The starting design is a nanobody that sits against a DUF3775 domain-containing protein from Tateyamaria, using all three binding loops, with CDR3 lying against the target's helices and neighbouring loops.

Target sequence: MELEIERAVVAQVVLMGRELERAEAELRGLIDRLDTDEQAELIAIMWVGRGAFEPDDWNEALHTAESEATTPCADYLLGTPHFTDHLEAGMEALGLPLGDDEDALLR

Starting binder sequence: QVQLVESGGGLVQPRGSLRLSCAASGFTSSIDIYSWYRQAPGKEREMVSTINLRLGIINYSDSVKGRFTISRDNAKNTVYLHMNSLKPEDTAVYYCNAMALWDNPWGQGTQVTVSS

Computed backbone of the complex, before any changes:
Amino acid sequence: MELEIERAVVAQVVLMGRELERAEAELRGLIDRLDTDEQAELIAIMWVGRGAFEPDDWNEALHTAESEATTPCADYLLGTPHFTDHLEAGMEALGLPLGDDEDALLR
Amino acid sequence: QVQLVESGGGLVQPRGSLRLSCAASGFTSSIDIYSWYRQAPGKEREMVSTINLRLGIINYSDSVKGRFTISRDNAKNTVYLHMNSLKPEDTAVYYCNAMALWDNPWGQGTQVTVSS
Repeated sequence: MELEIERAVVAQVVLMGRELERAEAELRGLIDRLDTDEQAELIAIMWVGRGAFEPDDWNEALHTAESEATTPCADYLLGTPHFTDHLEAGMEALGLPLGDDEDALLR
Repeated sequence: QVQLVESGGGLVQPRGSLRLSCAASGFTSSIDIYSWYRQAPGKEREMVSTINLRLGIINYSDSVKGRFTISRDNAKNTVYLHMNSLKPEDTAVYYCNAMALWDNPWGQGTQVTVSS
């Protein structure tokens, strides 16, 4: 399983998304600077974690995110309740758990 | 145009029962999660119950556990809140929320009033 987005970047999104009172502007900037492929991957990861798609249907989830998105990625993600939990669960379901990446960022 | 319409609210005696309904329409993708929230005057909106249809997980707040049951009509985009053993503190506007792929709307709410 290969992603265009770096695992450390997904971990950063999760950690910043849990501190939005402090980090919202920085998080939006991070997301806005990602390539459109990376933004679509963030959305698809969240959908897998939420159970909307099975991990085996990754290509369908990614294609749907790429072809149907109509709002800025940051607005959509930050407007989704529990998006950070969904991202973590999605990465775990894809076989790419974020535990070490999150630990590295907290040090 | 996605919509949620709550119904079934009303005035009821303590220890009475009500069934709330939330009918969903206009969604282009399947709904993953339905939730019931409530808001009493002067209080913040609080979670009452959730059902995740994909993962098969149901949650209840401690204040309603054992008295309320969330369920779904498998043939329709409709979710119910079966409210039993009602208490005056259950008085609130009850809101339905649905999460689909791109849409996460709220209903306009239905009033439940429990009085003696």

Numbering is sequential along each chain, rather than by antibody convention. In the binder's CDR3, Trp102 nestles among target Ile43, Trp47, Ala65, Glu68, Ala69 and Tyr76, while Leu101 meets target Trp47 and Met99 rests against target Arg50 and Pro81. Asp32 in CDR1 forms a salt bridge with that arginine, and Arg54 and Leu55 in CDR2 cover target Gly51. All structures and outcomes here are computed, so the effects on binding, however reasonable, remain unmeasured predictions. Each round changes the working design, meaning the best binder so far.

Round 1 puts isoleucine in place of Arg54, tyrosine in place of Leu55 and leucine in place of Trp102, and is expected to reduce affinity greatly. The variant cannot be placed reliably. Isoleucine lacks arginine's means of hydrogen bonding to the target's Ala52 backbone, and leucine probably underfills the tryptophan's pocket.

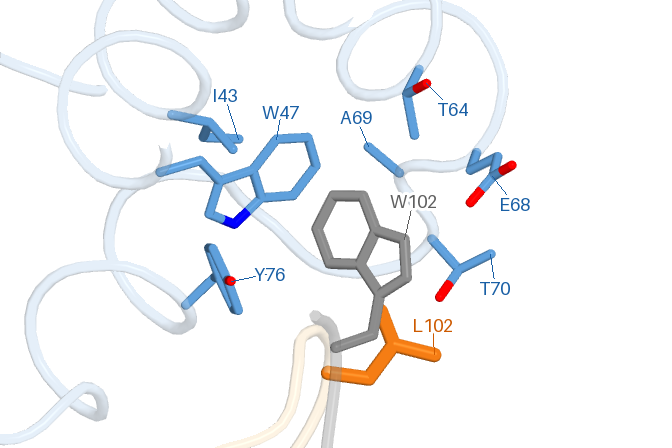
Leucine (orange) in place of binder Trp102 (gray), overlaid on the earlier pose, with target residues including Ile43, Trp47 and Tyr76 in blue. These views use one predicted model apiece and draw its polar contacts as dashes; the text counts only contacts that most of the models share.

Round 2 tries glutamate in place of Asp32, tryptophan in place of Met99 and tyrosine in place of Leu101. A large reduction in affinity is expected. No dependable pose emerges, though larger side chains may crowd target Arg50.

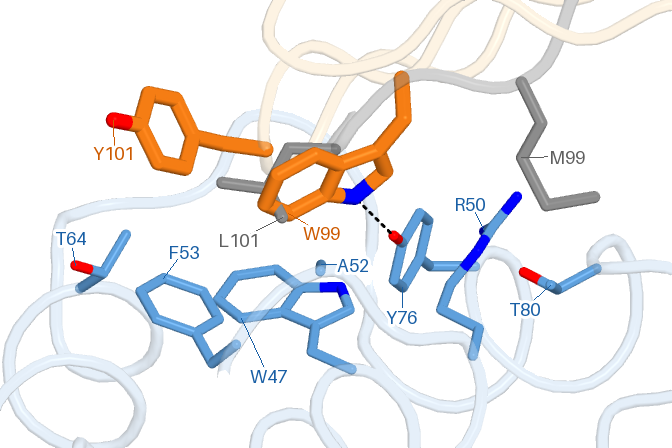
Tyrosine and tryptophan in place of binder Leu101 and Met99, with target Trp47, Arg50 and Phe53.

In round 3, glutamine in place of both Leu55 and Met99 is expected to enhance affinity greatly. Binder Gln55 hydrogen bonds to the target's Gly49 backbone, and Gln99 to target Arg50, His86 and the Pro81 backbone. Polar groups seem to suit surfaces where the old side chains offered only packing. Both changes enter the working design.

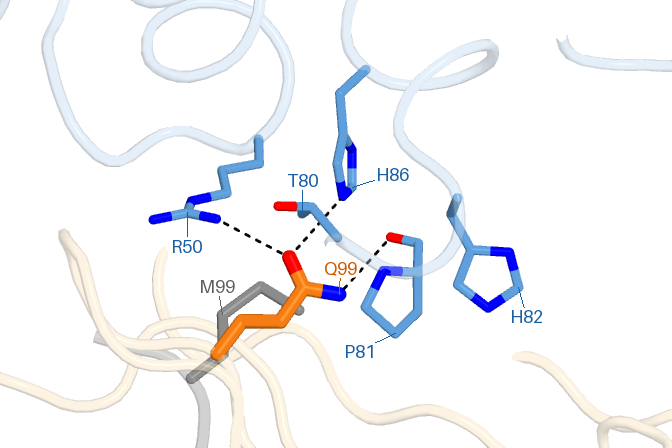
Glutamine in place of binder Met99, with target Arg50, Pro81 and His86.

Round 4 brings proline in place of Thr50, serine in place of Gln55 and tyrosine in place of Leu101, which together are expected to reduce affinity. Tyrosine reaches target Phe53, Thr64 and Glu68, but its position loses backbone hydrogen bonds. The short serine loses the bond to target Gly49, and proline may distort CDR2.

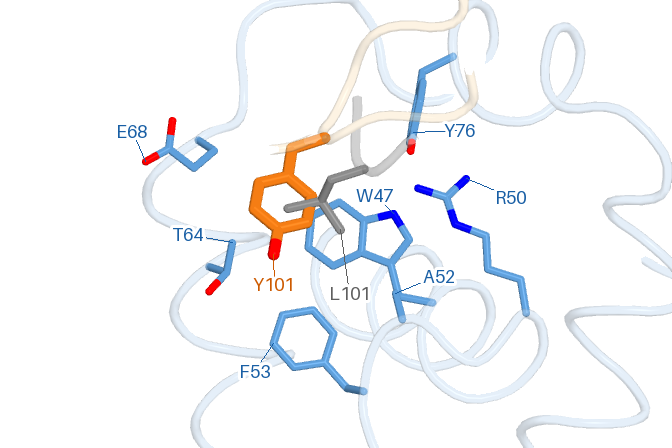
Tyrosine in place of binder Leu101, with target Trp47, Phe53, Thr64 and Glu68.

With tyrosine in place of Asp32, leucine in place of Ile33 and proline in place of Arg54, round 5 is expected to reduce affinity sharply. The salt bridge to target Arg50 disappears, as do the hydrogen bonds to the target backbone at Gly51 and Ala52. New packing elsewhere apparently cannot compensate.

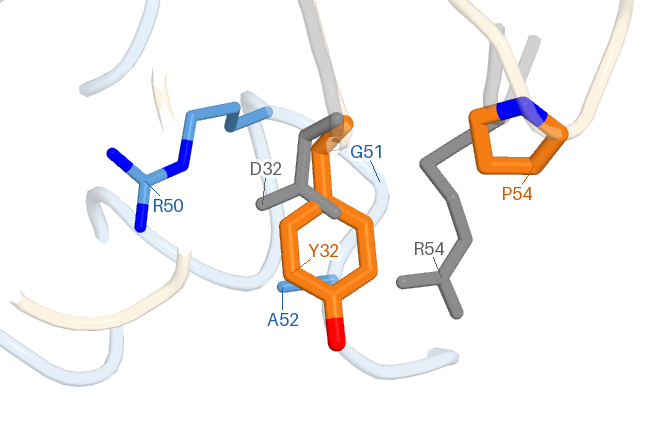
Proline and tyrosine in place of binder Arg54 and Asp32, with target Arg50, Gly51 and Ala52.

Round 6 sets asparagine in place of Arg54, isoleucine in place of Gln99 and lysine in place of Trp102. Affinity is expected to be much reduced. The pose is uncertain, but isoleucine cannot reproduce glutamine's hydrogen bonds, and lysine would bring charge into a largely nonpolar pocket.

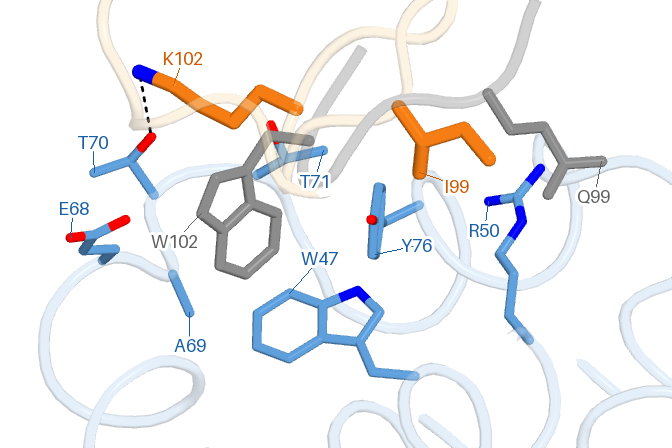
Lysine and isoleucine in place of binder Trp102 and Gln99, with target Trp47, Arg50 and Tyr76.

Glutamine in place of Arg54, serine in place of Gln55 and aspartate in place of Asn104 make up round 7, which is expected to reduce affinity greatly. No trustworthy complex results. The old side chains all hydrogen bonded to target backbone, at Gly49, Gly51, Ala52 or Gly79, and those bonds may suffer.

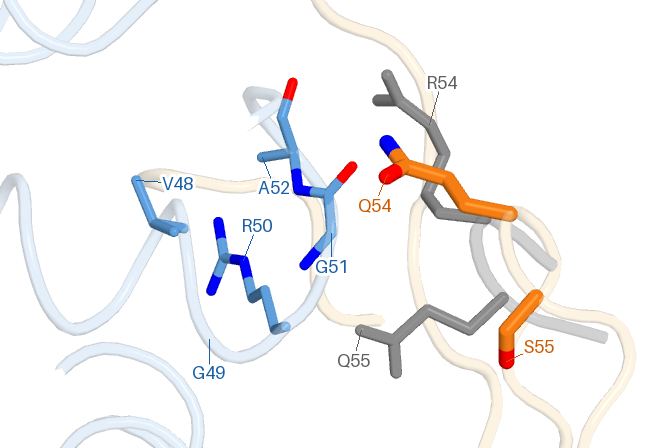
Glutamine and serine in place of binder Arg54 and Gln55, overlaid on the earlier pose, with target Val48 through Ala52.

Round 8 puts threonine in place of Ser30, arginine in place of Gln55 and serine in place of Asp103, and is expected to enhance affinity. Binder Arg55 bonds to the target backbone at Val48 instead of Gly49 and adds packing against target Arg50. The other new residues make little or no contact, although shedding a negative charge may suit this acidic target. All three changes are kept.

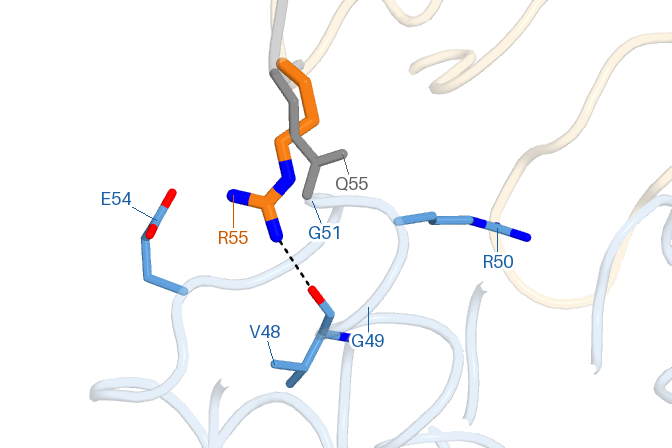
Arginine in place of binder Gln55, with target Val48, Gly49, Arg50 and Gly51.

Round 9 tries isoleucine in place of Thr28, lysine in place of Arg55 and glutamate in place of Gln99. Enhanced affinity is expected. Binder Glu99 turns a hydrogen bond with target Arg50 into a salt bridge while still bonding to target His86, a plausible source of the gain, though not tested alone. Binder Lys55 bonds to the target's Gly49 backbone, and the isoleucine makes no lasting contact. All three are carried forward.

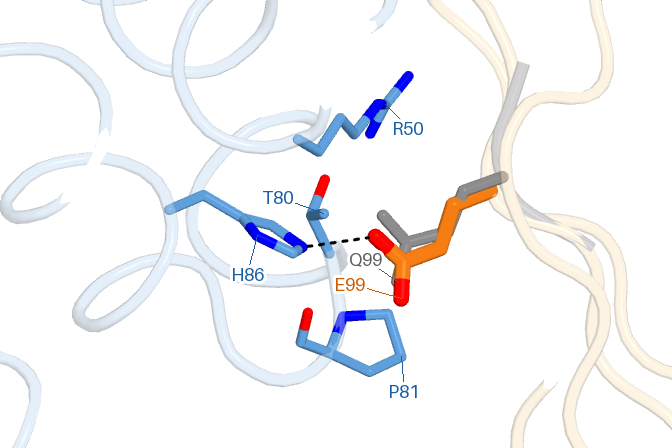
Glutamate in place of binder Gln99, with target Arg50, Thr80, Pro81 and His86.

In round 10, tyrosine in place of both Leu101 and Trp102, with glutamine in place of Asn104, is expected to reduce affinity greatly. Binder Tyr102 retains most pocket contacts but loses target Cys73, while Gln104 gives up asparagine's hydrogen bonds to target Tyr76 and Thr80. Even conservative changes may disturb so close a fit.

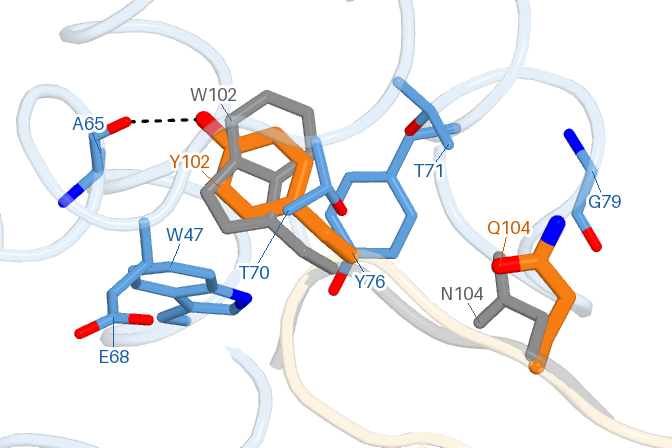
Tyrosine and glutamine in place of binder Trp102 and Asn104, with target Trp47, Ala65, Tyr76 and Gly79.

Round 11 brings histidine in place of Arg54, phenylalanine in place of Leu101 and alanine in place of Ser103. Affinity is expected to stay about level. Both rings reach target Ala52, and phenylalanine adds target Phe53 and Thr64, perhaps offset by a lost hydrogen bond between binder Tyr37 and target His82. The working design is unchanged.

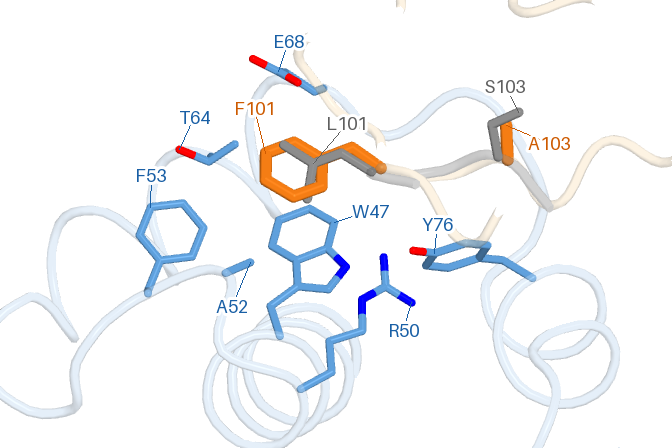
Phenylalanine and alanine in place of binder Leu101 and Ser103, with target Trp47, Phe53 and Tyr76.

With arginine in place of Lys55, leucine in place of Glu99 and proline in place of Ser103, round 12 is expected to reduce affinity steeply. The binder's placement is unresolved. Arginine was tolerated here earlier, so suspicion falls on removing the acid beside target Arg50, or on proline constraining CDR3.

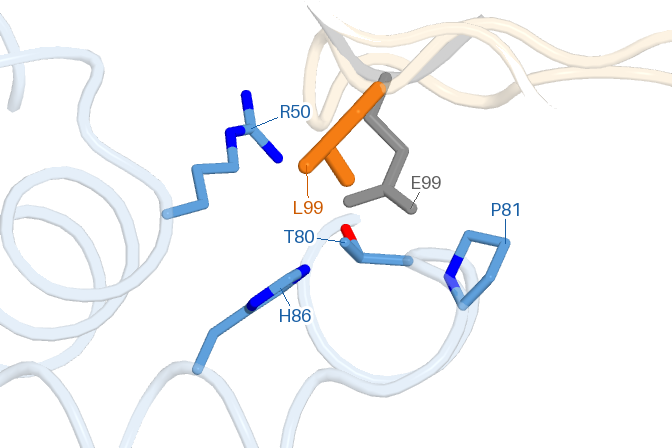
Leucine in place of binder Glu99, overlaid on the earlier pose, with target Arg50, Pro81 and His86.

Round 13 sets methionine in place of Glu99 and leucine in place of Trp102. The pair is expected to reduce affinity greatly. Without a reliable structure, the likely explanation is the combined loss of a salt bridge and the tryptophan's broad packing surface.

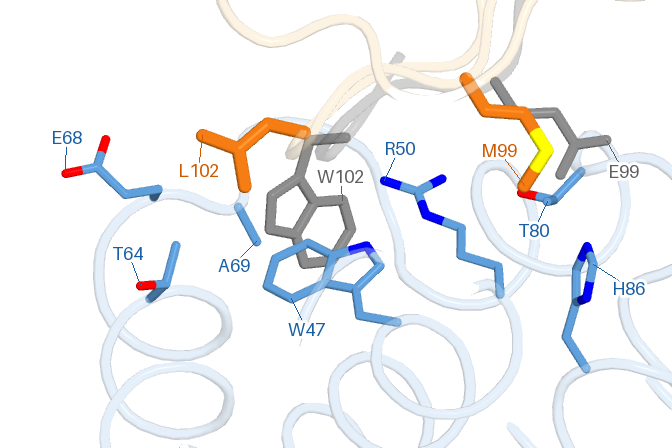
Leucine and methionine in place of binder Trp102 and Glu99, with target Trp47, Arg50 and His86.

Tyrosine in place of Asn52 and phenylalanine in place of Leu101, in round 14, are expected to reduce affinity sharply. Binder Tyr52 only grazes target Arg50, losing asparagine's hydrogen bond to its backbone, and neighbouring CDR2 contacts shift. Phenylalanine sits much as in the neutral round 11, making tyrosine the likelier cause.

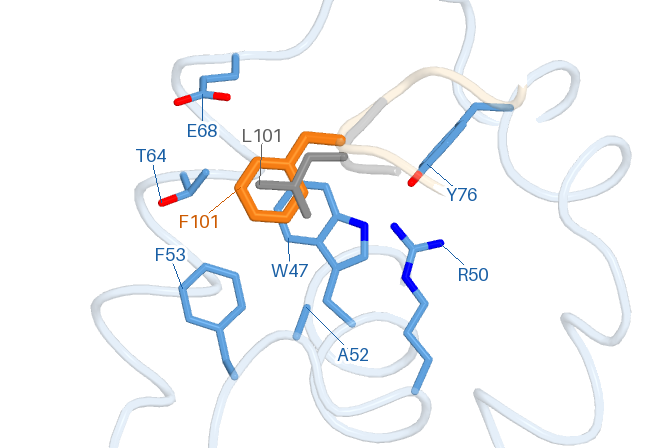
Phenylalanine in place of binder Leu101, with target Trp47, Phe53 and Thr64.

Round 15 puts glycine in place of both Asp32 and Asn97, and methionine in place of Leu101. Greatly reduced affinity is expected. The new contacts cannot be read reliably, but glycine cannot replace aspartate's salt bridge to target Arg50 and may loosen the loops.

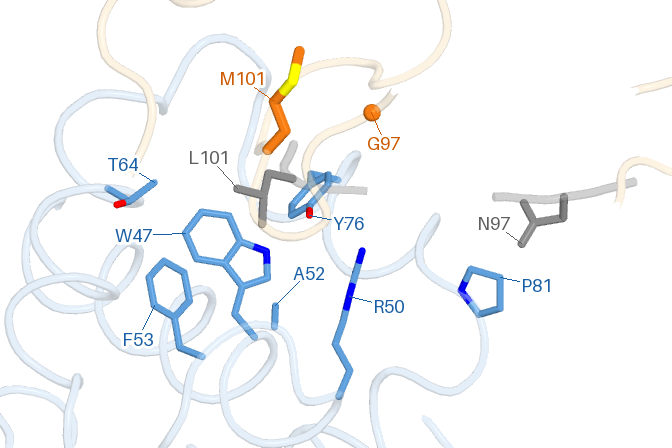
Methionine and glycine in place of binder Leu101 and Asn97, with target Trp47, Phe53 and Pro81.

In round 16, aspartate in place of Ala100 and leucine in place of Trp102 are expected to reduce affinity greatly. Binder Asp100 preserves the backbone hydrogen bonds to target Arg50 and Tyr76, whereas leucine reaches only target Glu68. The vacated pocket probably matters, though the added charge may also cost.

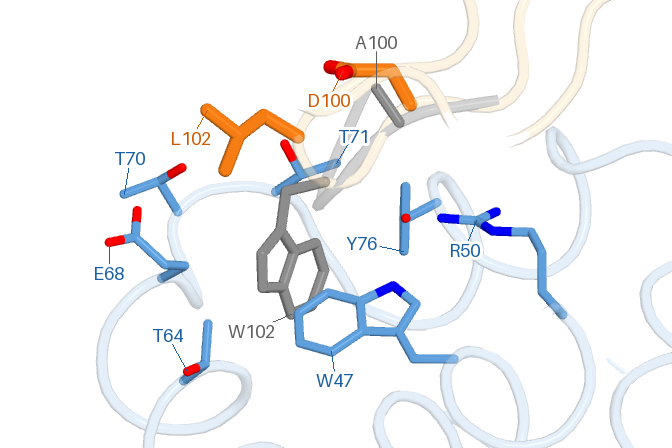
Leucine and aspartate in place of binder Trp102 and Ala100, with target Trp47, Arg50, Glu68 and Tyr76.

Round 17 tries phenylalanine in place of Asp32, tryptophan in place of Arg54 and glutamine in place of Glu99. The expected reduction in affinity is large. No settled pose is found, but target Arg50 would lose both of its acidic partners on the binder.

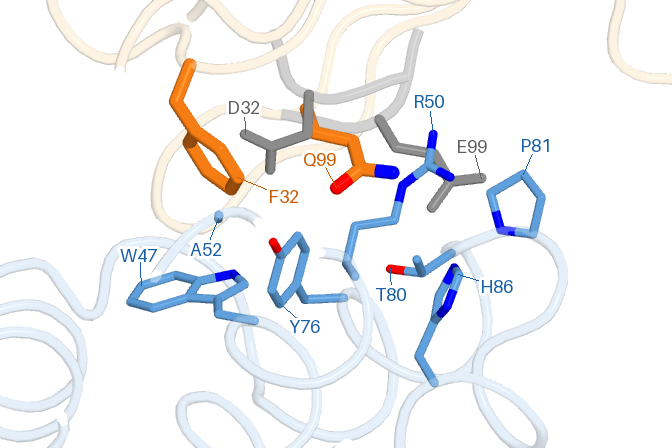
Glutamine and phenylalanine in place of binder Glu99 and Asp32, with target Arg50, Ala52 and His86.

Round 18 brings tyrosine in place of both Asp32 and Ser103, and aspartate in place of Lys55, and is expected to reduce affinity greatly. The geometry is uncertain. A salt bridge to target Arg50 is forfeited, and aspartate cannot donate lysine's hydrogen bond to target Gly49.

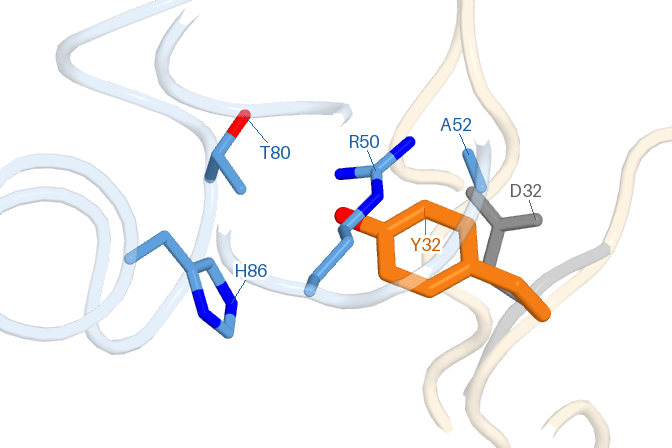
Tyrosine in place of binder Asp32, overlaid on the earlier pose, with target Arg50 and Ala52.

The best design overall is that of round 9, with predicted affinity far above the start. It differs from the starting binder by Ile28, Thr30, Lys55, Glu99 and Ser103, and its interface is modelled with confidence.

Final binder sequence: QVQLVESGGGLVQPRGSLRLSCAASGFISTIDIYSWYRQAPGKEREMVSTINLRKGIINYSDSVKGRFTISRDNAKNTVYLHMNSLKPEDTAVYYCNAEALWSNPWGQGTQVTVSS

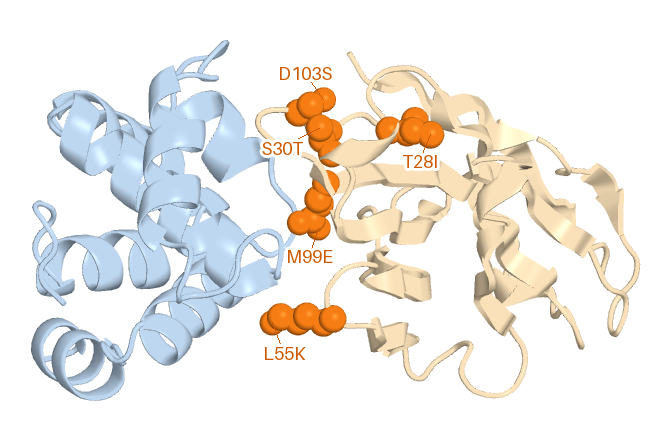
The whole final complex, with the target pale blue, the binder pale orange and side chains that differ from the start as orange spheres.

Because changes always came in groups, preferences at single positions are inferences. The predictions favor tryptophan at binder position 102, filling the pocket around target Trp47 and Tyr76, and acids at binder positions 32 and 99, pairing with target Arg50. They also favor a long hydrogen bond donor at binder position 55, such as lysine or arginine, and keeping binder Asn52 and Asn104, whose compact amides bond to the target backbone. Leucine suffices at binder position 101, where aromatic rings add contacts without evident benefit. The changes to avoid, on these predictions, are shrinking the binder's Trp102, removing either acid, enlarging either asparagine, shortening the side chain at 55, and introducing proline into the binding loops.